# Fitting an antibody to the acidic face of CbpM

How does a protein grip a surface where acidic side chains sit beside oily and aromatic ones? Carboxylates need polar partners to replace the water they lose, while their nonpolar neighbours favor close packing. That is the problem posed by our target, the chaperone-modulator protein CbpM from Providencia.

Target sequence: MEQFAPLTIVDFCVHTGLIEDELYEIVGLGIVQPIEMNNQWLFDEQSIIIVKRAVRLYHELEIDWPGIAMAINLLDQNEILRRENEILRLQLGRFID

Starting antibody Fv: VH: EVQLLESGGGLVQPGGSLRLSCAASGFTISSVNMNWVRQAPGKGLEWVSSINSRRGRIYYADSVKGRFTISRDNSKNTLYLQMNSLRAEDTAVYYCAGLLISEKSGVWGQGTTVTVSS VL: DIQMTQSPSSLSASVGDRVTITCRSSQRIIRRLNWYQQKPGKAPKLLIFVASLLASGVPSRFRGSGSETDFTLTISGLQPEDSATYYCQQWGLGIQTFGGGTKVEIK

Computed backbone of the complex, before any changes:
């Protein structure tokens, strides 16, 4: 297995398609959490996954990054609620069926 | 090497107009979120307006909305602030500013003074 | 709009002292806070960005901390050249807000 080396800001932007101001903004919004080491930001593999999803939504929705942050939070909450609903339906099905 | 230079300030009567310019060198202005920030004599810093880098979304402080217009000319690497219907409370030093994240540096001009008085 | 309450408005301290300046936002801003230093007649200078990252060329005696709503700038071992006014600034939701400033004077 190849070990993923954390990316610097420049390499991360190239890899994800972000520009520097966008990365600054999405870290400030909490969309992604950098590893802070020696007064530098480093980004791991999970960060790439998170940010590529955010960038895809950004291009699809034509809204600003604060709107993307809200959309991501709502999508994640929706998925949590969907999973809870399915668990509850399975539990009820044992009693109804 | 990285520099911002404001110009266009001056003395103007209430109700008048001025256009401020901010020439950038050492970086591409369209790749950076750019801001106008002002400071009235003896007062603190007040954000005025911004224009985002990629999509050019524009924001204004409520105190200037409808009177001021931010813009940029990427071919001249220059940021502008058109100020109309000027009031005495617009008297300030006006700065343009941006943040170069990978260089861990802020870039600010030295400011241009706008005085609005009869 | 997000209000930034900066305190104290002024302070006086001796060389070598530890100085603490706080900013409190009216809403959760996560890490969307910068700190600036301004000396009379000069443009502001970035000290700290995104709550905790030290800007290039800024001495390590400056530290930013906090998240969400409560933020602190700490100067450990105050020097004569640190006499200035310090501002916090929130950003990132379109509208930006500076704190009222803290004037730091050397006794």
């Amino acid at each position: 297995m190849e070990q993923f080396a954390p990316l610097t800001i420049v390499d991360f932007c190239v890899h994800t398609g972000l520009i520097e101001d966008e990365l600054y903004e999405i870290v400030g919004l909490g969309i992604v959490q950098p590893i802070e080491m020696n007064n530098q930001w480093l980004f791991d593999e999970q960060s790439i996954i998170i940010v590529k999803r955010a960038v895809r939504l950004y291009h699809e929705l034509e809204i600003d990054w604060p709107g993307i942050a809200m959309a991501i939070n709502l999508l994640d909450q929706n998925e949590i609620l969907r999973r809870e609903n399915e668990i509850l339906r399975l539990q009820l099905g044992r009693f109804i069926d | 090497e990285v520099q911002l230079l404001e110009s266009g300030g001056g003395l103007v009567q209430p109700g008048g107009s001025l256009r401020l310019s901010c020439a950038a060198s050492g970086f591409t202005i369209s790749s950076v979120n750019m801001n106008w920030v002002r400071q009235a004599p003896g007062k603190g810093l007040e954000w005025v307006s911004s224009i985002n880098s990629r999509r050019g979304r524009i924001y204004y402080a409520d105190s200037v909305k409808g009177r001021f217009t931010i813009s940029r000319d990427n071919s001249k690497n220059t940021l502008y602030l058109q100020m109309n219907s000027l009031r005495a409370e617009d008297t300030a030093v006006y700065y343009c500013a941006g943040l170069l994240i990978s260089e861990k540096s802020g870039v600010w001009g030295q400011g241009t003074t706008v005085t609005v008085s009869s | 709009d997000i209000q930034m309450t900066q305190s104290p408005s002024s302070l006086s301290a001796s060389v070598g002292d530890r100085v603490t300046i706080t900013c409190r936002s009216s809403q959760r801003i996560i890490r969307r806070l910068n700190w600036y230093q301004q000396k009379p007649g000069k443009a502001p200078k970035l000290l700290i960005f995104v709550a905790s990252l030290l800007a290039s060329g800024v001495p390590s005696r400056f530290r930013g901390s906090g998240s969400e709503t409560d933020f602190t700038l700490t100067i450990s071992g105050l020097q004569p050249e640190d006499s200035a006014t310090y501002y916090c600034q929130q950003w990132g939701l379109g509208i930006q807000t500076f704190g009222g400033g803290t004037k730091v004077e050397i006794k």

All structures and binding outcomes here come from computational prediction, not measurement. H: and L: mark the antibody's heavy and light chains, and unprefixed residues belong to the target. Numbering is sequential along each chain. Each mutant is built on, and compared with, the baseline, meaning the best design so far.

## The heavy-chain loops and the rim of the site

H:Arg55, in CDR-H2, forms a salt bridge with Glu62, packs against Tyr58 and hydrogen-bonds to its backbone. Before H:p.Arg55Tyr goes on an order sheet, does it hurt binding?

Result: No, it is predicted to be essentially neutral. Tyrosine still rests against Tyr58 and hydrogen-bonds to His59, which may offset the lost salt bridge. The starting design remains the baseline.

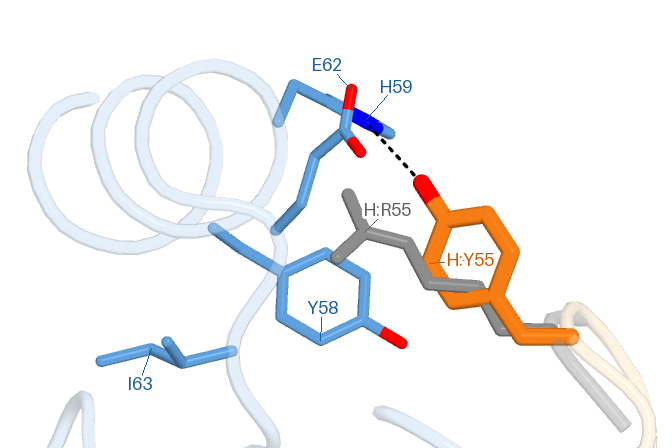
H:p.Arg55Tyr near Tyr58, His59 and Glu62, with the old side chain gray, the new one orange and target residues blue. Throughout, dashed lines are the polar contacts of just the one model drawn; the discussion ignores those that don't recur across predictions.

H:Ser31, in CDR-H1, only grazes Ile19 and Asp21. Does H:p.Ser31Met compromise binding?

Result: No, predicted binding is intact. Methionine reaches Ile19, but that extra nonpolar contact seems to add little.

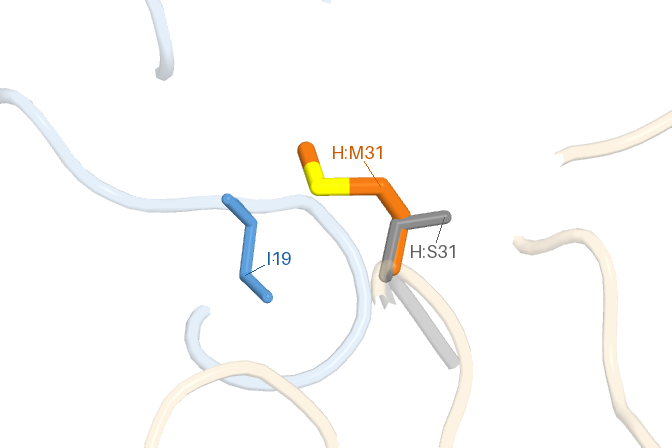
H:p.Ser31Met beside Ile19.

L:Ile30, in CDR-L1, lies against Leu29 and Gly30. Is L:p.Ile30Met expected to keep, gain or lose binding?

Result: Likely to keep it. Methionine holds Leu29 but leaves Gly30, while H:Ile101 picks up contact with Asp21. One nonpolar side chain apparently stands in for the other.

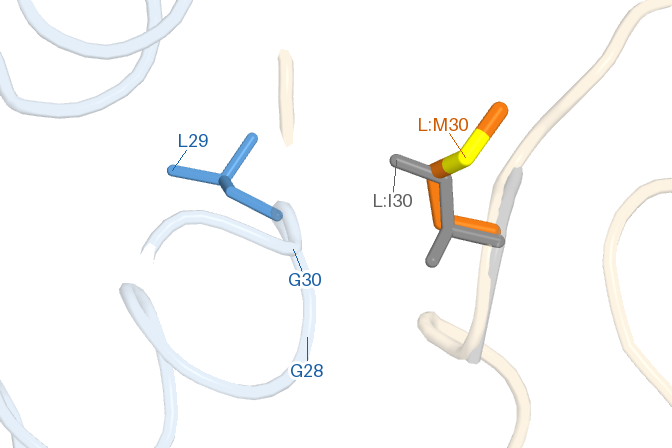
L:p.Ile30Met with Gly28, Leu29 and Gly30.

Besides H:Arg55 and L:Ile30, consider H:Ile101 in CDR-H3, against Glu20 and Tyr24, and L:Leu53 in CDR-L2, against Asn39 and Trp41. Does H:p.Arg55Pro + H:p.Ile101Arg + L:p.Ile30Leu + L:p.Leu53Val hurt binding?

Result: No, the prediction is about level. H:Arg101 forms salt bridges with Asp21 and Glu25, H:Pro55 meets Ile63 and Asp64, and L:Val53 touches Tyr24 and Trp41. However, L:Leu30 makes only glancing contact, and H:Asn33 loses Asp21. Gains and losses may cancel.

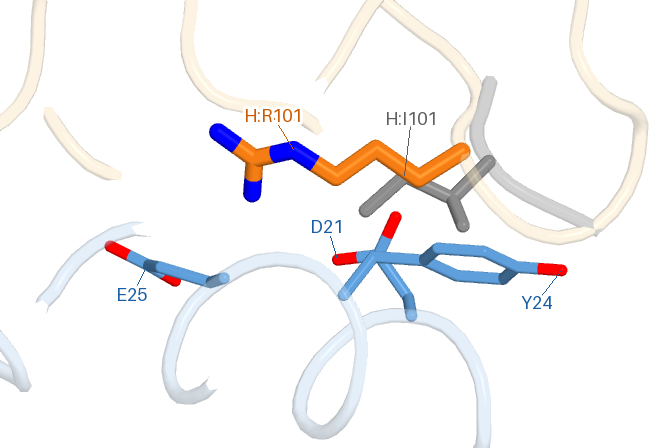
H:p.Ile101Arg with Asp21, Tyr24 and Glu25, the old binder overlaid on the new pose.

## Around Glu20, Tyr24 and Glu36

H:Ser53 brushes Ile19 and Asp21, H:Arg57 rests on Asp64, and L:Arg31 forms a salt bridge with Glu36. L:Trp91, in CDR-L3, packs against Tyr24 and Glu25 and hydrogen-bonds to the tyrosine. Does H:p.Ser53Lys + H:p.Arg57Leu + L:p.Arg31Phe + L:p.Trp91Leu compromise binding?

Result: Yes, predicted binding is severely compromised. No reliable complex emerges, so there are no new contacts to inspect. Lost polar bonds or crowding could be responsible, but no substitution can be singled out. The baseline stands.

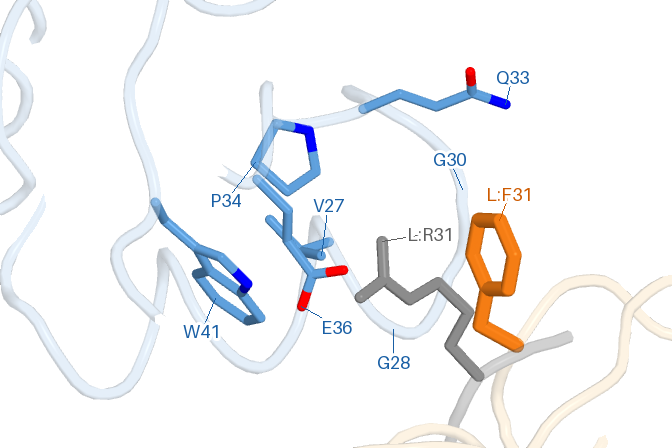
L:p.Arg31Phe near Val27, Gly28, Glu36 and Trp41.

H:Ser102, in CDR-H3, hydrogen-bonds to Glu20 through both backbone and side chain. Should H:p.Ser102Thr keep, gain or lose binding?

Result: It is predicted to keep it. Threonine retains the hydroxyl and the hydrogen bonds, and its extra packing against Glu20 brings no evident benefit.

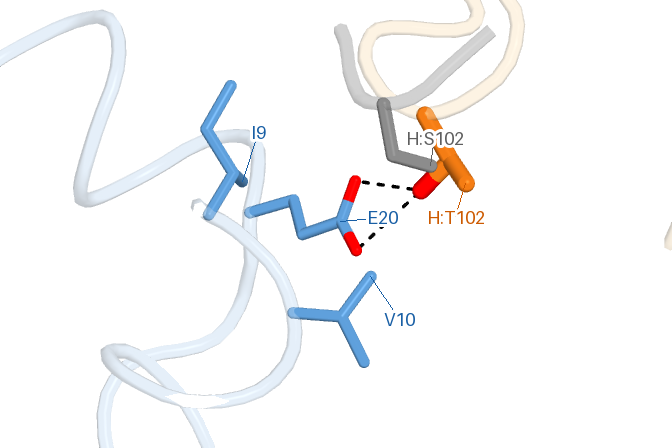
H:p.Ser102Thr with Ile9, Val10 and Glu20.

Recall H:Ser53 near Asp21, H:Arg55 on Tyr58 and Glu62, and L:Ile30 on Leu29. L:Leu54 bonds to Asn39 through its backbone. Does H:p.Ser53Met + H:p.Arg55Thr + L:p.Ile30Leu + L:p.Leu54Ile hurt binding?

Result: Yes, predicted binding suffers badly, and the antibody finds no dependable placement. H:Arg55 and L:Ile30 have tolerated replacement, whereas both mutants that enlarge H:Ser53 fare poorly. Crowding there is plausible, though neither mutant isolates it.

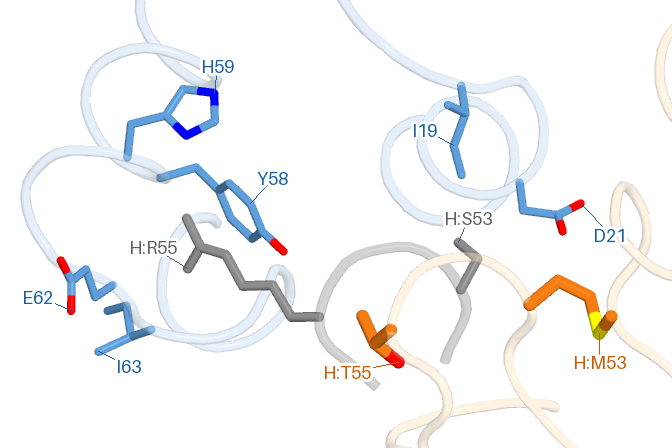
H:p.Arg55Thr + H:p.Ser53Met near Ile19, Asp21, Tyr58 and Glu62.

L:Asn34, in CDR-L1, hydrogen-bonds to Tyr24. Does L:p.Asn34Thr compromise binding?

Result: No, modelled binding is intact. Threonine also hydrogen-bonds to Tyr24, so either small polar side chain seems to serve.

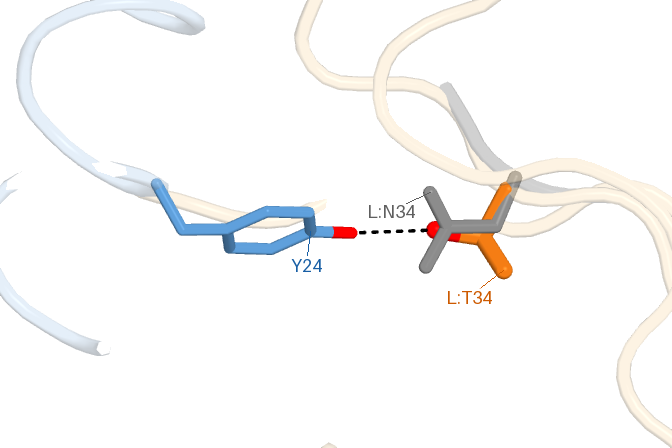
L:p.Asn34Thr beside Tyr24.

H:Ile101, H:Ser102 and L:Asn34 together engage Glu20 and Tyr24, while L:Arg32 lies over Gly28 and Leu29. Is H:p.Ile101Leu + H:p.Ser102Arg + L:p.Arg32Gln + L:p.Asn34His expected to keep, gain or lose binding?

Result: Likely to keep it, although the antibody shifts. H:Leu101 packs against Tyr24 and Gly28, H:Arg102 pairs with Glu20 and Asp21, and L:Gln32 bonds to the Leu29 backbone. L:His34 has no steady partner, and H:Asn33 lets go of Asp21. The new arrangement appears to trade contacts evenly, so the baseline is unchanged.

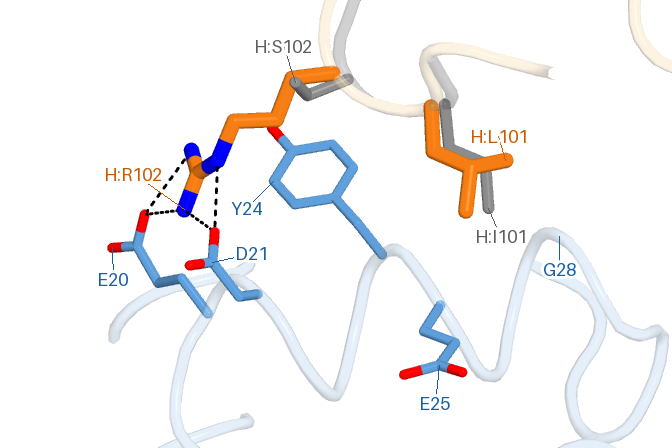
H:p.Ile101Leu + H:p.Ser102Arg with Glu20, Asp21, Tyr24 and Gly28, the old binder overlaid on the new pose.

Return to L:Arg31, the salt-bridge partner of Glu36. Would you order L:p.Arg31Trp, or does it hurt binding?

Result: Predicted binding suffers greatly, with no trustworthy pose. This substitution suffices alone, and it echoes the earlier mutant with phenylalanine here. The salt bridge is necessarily gone, but a rigid ring may also be hard to fit where a flexible polar chain lay.

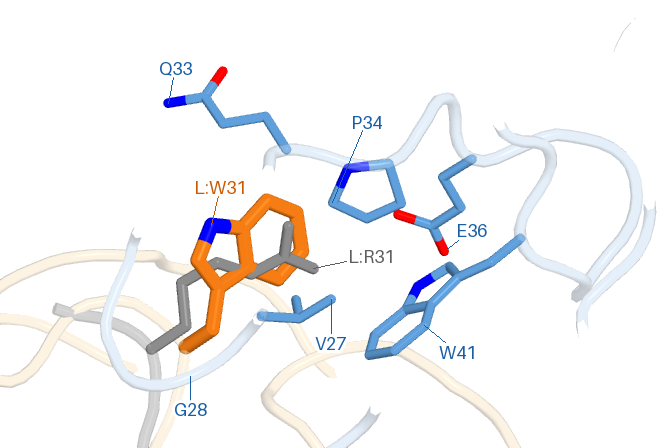
L:p.Arg31Trp near Val27, Gly28, Glu36 and Trp41.

Back at H:Ser102, backbone and hydroxyl both hold Glu20. Does H:p.Ser102Tyr compromise binding?

Result: No, computed binding is intact. The side-chain hydrogen bond goes, but the backbone bond stays and the ring lies against Ile9, Val10 and Glu20. This position apparently has room for varied side chains.

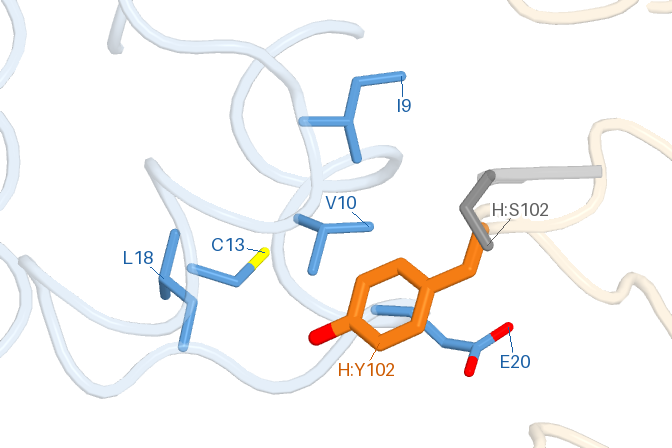
H:p.Ser102Tyr with Ile9, Val10 and Glu20.

## The CDR-H2 edge and Asp21

H:Arg54 forms a salt bridge with Glu22, packs against Ile19 and bonds to the Gly17 backbone. L:Arg32 covers Gly28 and Leu29, L:Asn34 bonds to Tyr24, and L:Leu93 touches Pro66. Should H:p.Arg54Phe + L:p.Arg32Pro + L:p.Asn34Phe + L:p.Leu93Tyr keep, gain or lose binding?

Result: It is likely to lose a great deal, and no convincing complex is predicted. Phenylalanine cannot supply the polar bonds to Glu22 or Tyr24, and proline may distort CDR-L1, but the causes cannot be separated.

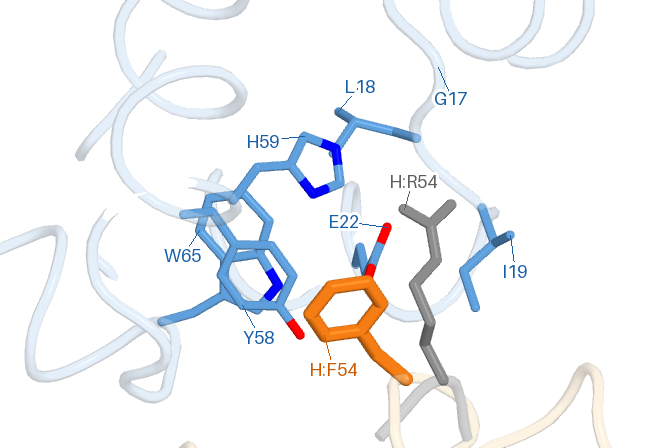
H:p.Arg54Phe near Gly17, Ile19 and Glu22, the mutant overlaid on the earlier design's pose.

H:Arg57 rests against Asp64 without forming a salt bridge. Does H:p.Arg57Met hurt binding?

Result: No, it is essentially neutral in the prediction. Methionine makes the same contact, suggesting that the charge contributes little. The baseline is still the starting design.

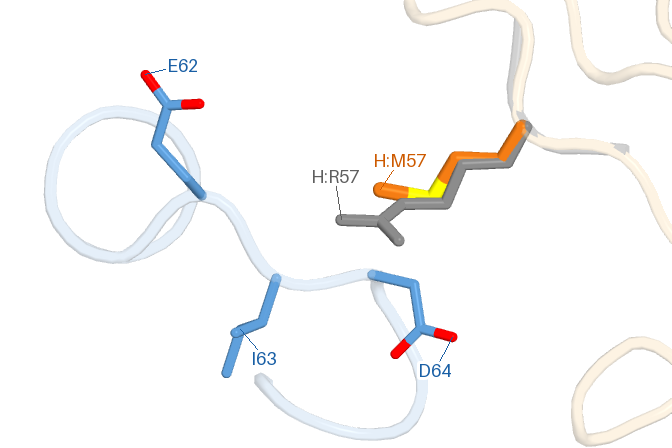
H:p.Arg57Met with Glu62, Ile63 and Asp64.

H:Asn33, in CDR-H1, lies against Asp21 and bonds to it through the backbone. Does H:p.Asn33Thr compromise binding?

Result: It doesn't; it strengthens predicted binding, and this mutant becomes the baseline. Threonine keeps the backbone bond and adds its hydroxyl. H:Ser53 now bonds to Asp21 too, and H:Arg55 reaches the Ile63 backbone, although H:Arg54 packs less against Glu22. Short hydroxyl-bearing side chains probably satisfy the carboxylate without crowding it.

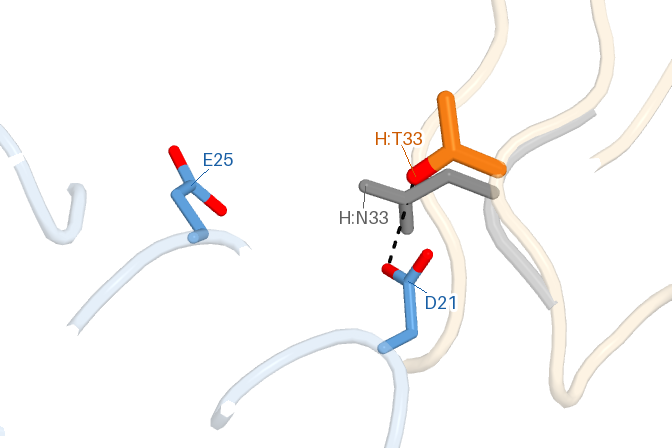
H:p.Asn33Thr with Asp21 and Glu25.

## From the helix to the Trp41 strand

In the new baseline, H:Ile101 still sits against Glu20 and Tyr24. Is H:p.Ile101Leu expected to keep, gain or lose binding?

Result: Likely to gain, and the substitution joins the baseline. Leucine keeps those neighbours and reaches Ile9, Leu23 and Trp41, while L:Arg31 settles against Gly28. Branching farther from the backbone probably lets it fill this nonpolar patch better. The same leucine missed those extra residues in the earlier, shifted mutant, so its value seems to depend on context.

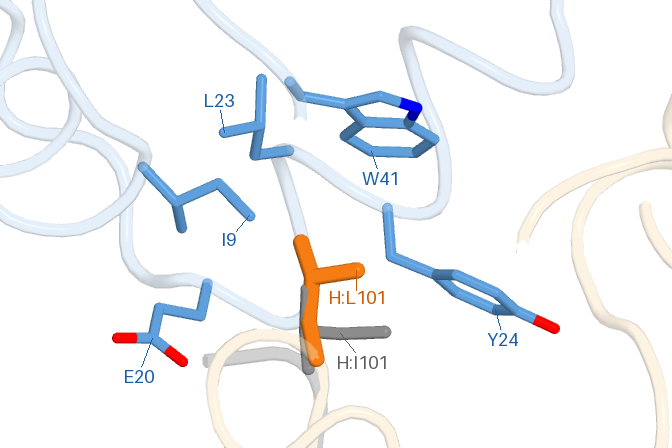
H:p.Ile101Leu among Ile9, Glu20, Leu23, Tyr24 and Trp41.

H:Arg54 still engages Gly17, Ile19 and Glu22, while H:Ile58 has no steady target contact. H:Lys104 bonds to the Asn39 backbone, and L:Leu53 packs against Asn39 and Trp41. Before ordering H:p.Arg54Lys + H:p.Ile58Thr + H:p.Lys104Arg + L:p.Leu53Ser, would you expect it to hurt binding?

Result: No, it is actually predicted to help, and all four substitutions enter the baseline. H:Lys54 keeps Ile19 and the Glu22 salt bridge but drops Gly17. H:Arg104 retains Asn39 and adds a salt bridge with Glu36, while L:Ser53 hydrogen-bonds to Glu36 and Trp41. H:Thr58 stays off the target.

Elsewhere, L:Phe49 meets Trp41, L:Val50 meets Val27, L:Arg31 bonds to the Gly28 backbone, and H:Arg55 releases Tyr58. The polar network around Glu36 may explain the gain, but no substitution earns the credit alone.

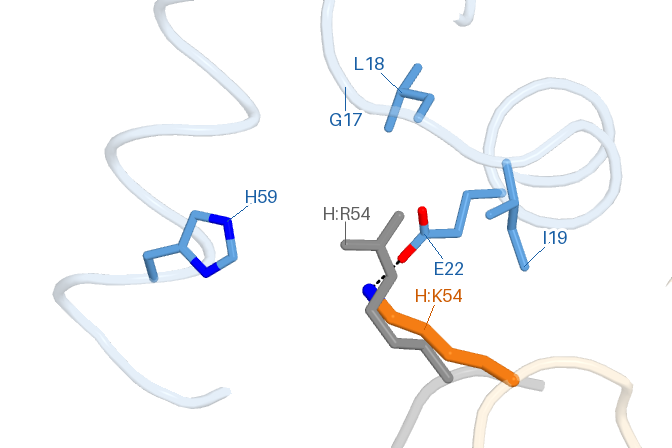
H:p.Arg54Lys with Gly17, Ile19 and Glu22.

L:Arg31 now lies against Gly28, bonded backbone to backbone, and no longer pairs with Glu36. Does L:p.Arg31Gln compromise binding?

Result: No, predicted binding is intact, and the baseline stays as it is. Glutamine preserves the Gly28 contacts and bonds to the Val27 backbone. Charge seems dispensable here, at least with Glu36 otherwise engaged, which makes bulk a plausible reason for tryptophan's poor showing.

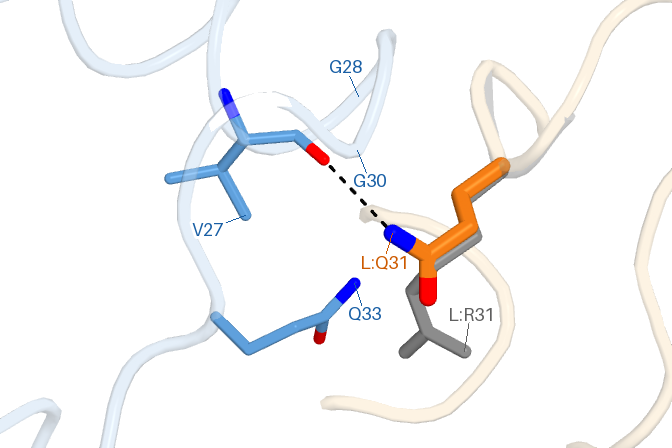
L:p.Arg31Gln with Val27 and Gly28.

## What the CbpM surface asks for

The best design carries H:p.Asn33Thr + H:p.Arg54Lys + H:p.Ile58Thr + H:p.Ile101Leu + H:p.Lys104Arg + L:p.Leu53Ser. It is predicted to bind far better than the start, with a confidently modelled interface.

Final Fv: VH: EVQLLESGGGLVQPGGSLRLSCAASGFTISSVTMNWVRQAPGKGLEWVSSINSKRGRTYYADSVKGRFTISRDNSKNTLYLQMNSLRAEDTAVYYCAGLLLSERSGVWGQGTTVTVSS VL: DIQMTQSPSSLSASVGDRVTITCRSSQRIIRRLNWYQQKPGKAPKLLIFVASSLASGVPSRFRGSGSETDFTLTISGLQPEDSATYYCQQWGLGIQTFGGGTKVEIK

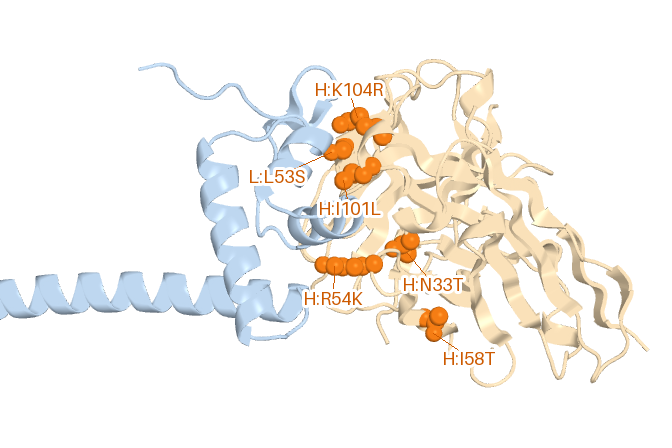
The whole final complex, target pale blue and binder pale orange, with side chains that differ from the start as orange spheres.

The predictions favor a closely packed centre around Tyr24 and Trp41. H:Leu101 fills the patch they share with Ile9 and Leu23, supported by H:Leu99, L:Phe49, L:Val50 and L:Trp91. Tyr24 also takes hydrogen bonds from L:Trp91 and a small polar residue at L:34.

Around that centre, the favored design gives the acids well-placed partners: the hydroxyls of H:Thr33 and H:Ser53 for Asp21, the backbone and hydroxyl of H:102 for Glu20, a positive side chain at H:54 for Glu22, and H:Arg104 with L:Ser53 for Glu36. Positions H:31, H:55, H:57 and L:30, and the side chain at H:102, tolerate change without predicted gain.

The predictions argue against an aromatic ring at L:31, where flexible, polar arginine or glutamine fits. More tentatively, they discourage enlarging H:Ser53 or replacing several polar contacts with nonpolar side chains at once. Added salt bridges do not reliably help when other contacts are surrendered to make them.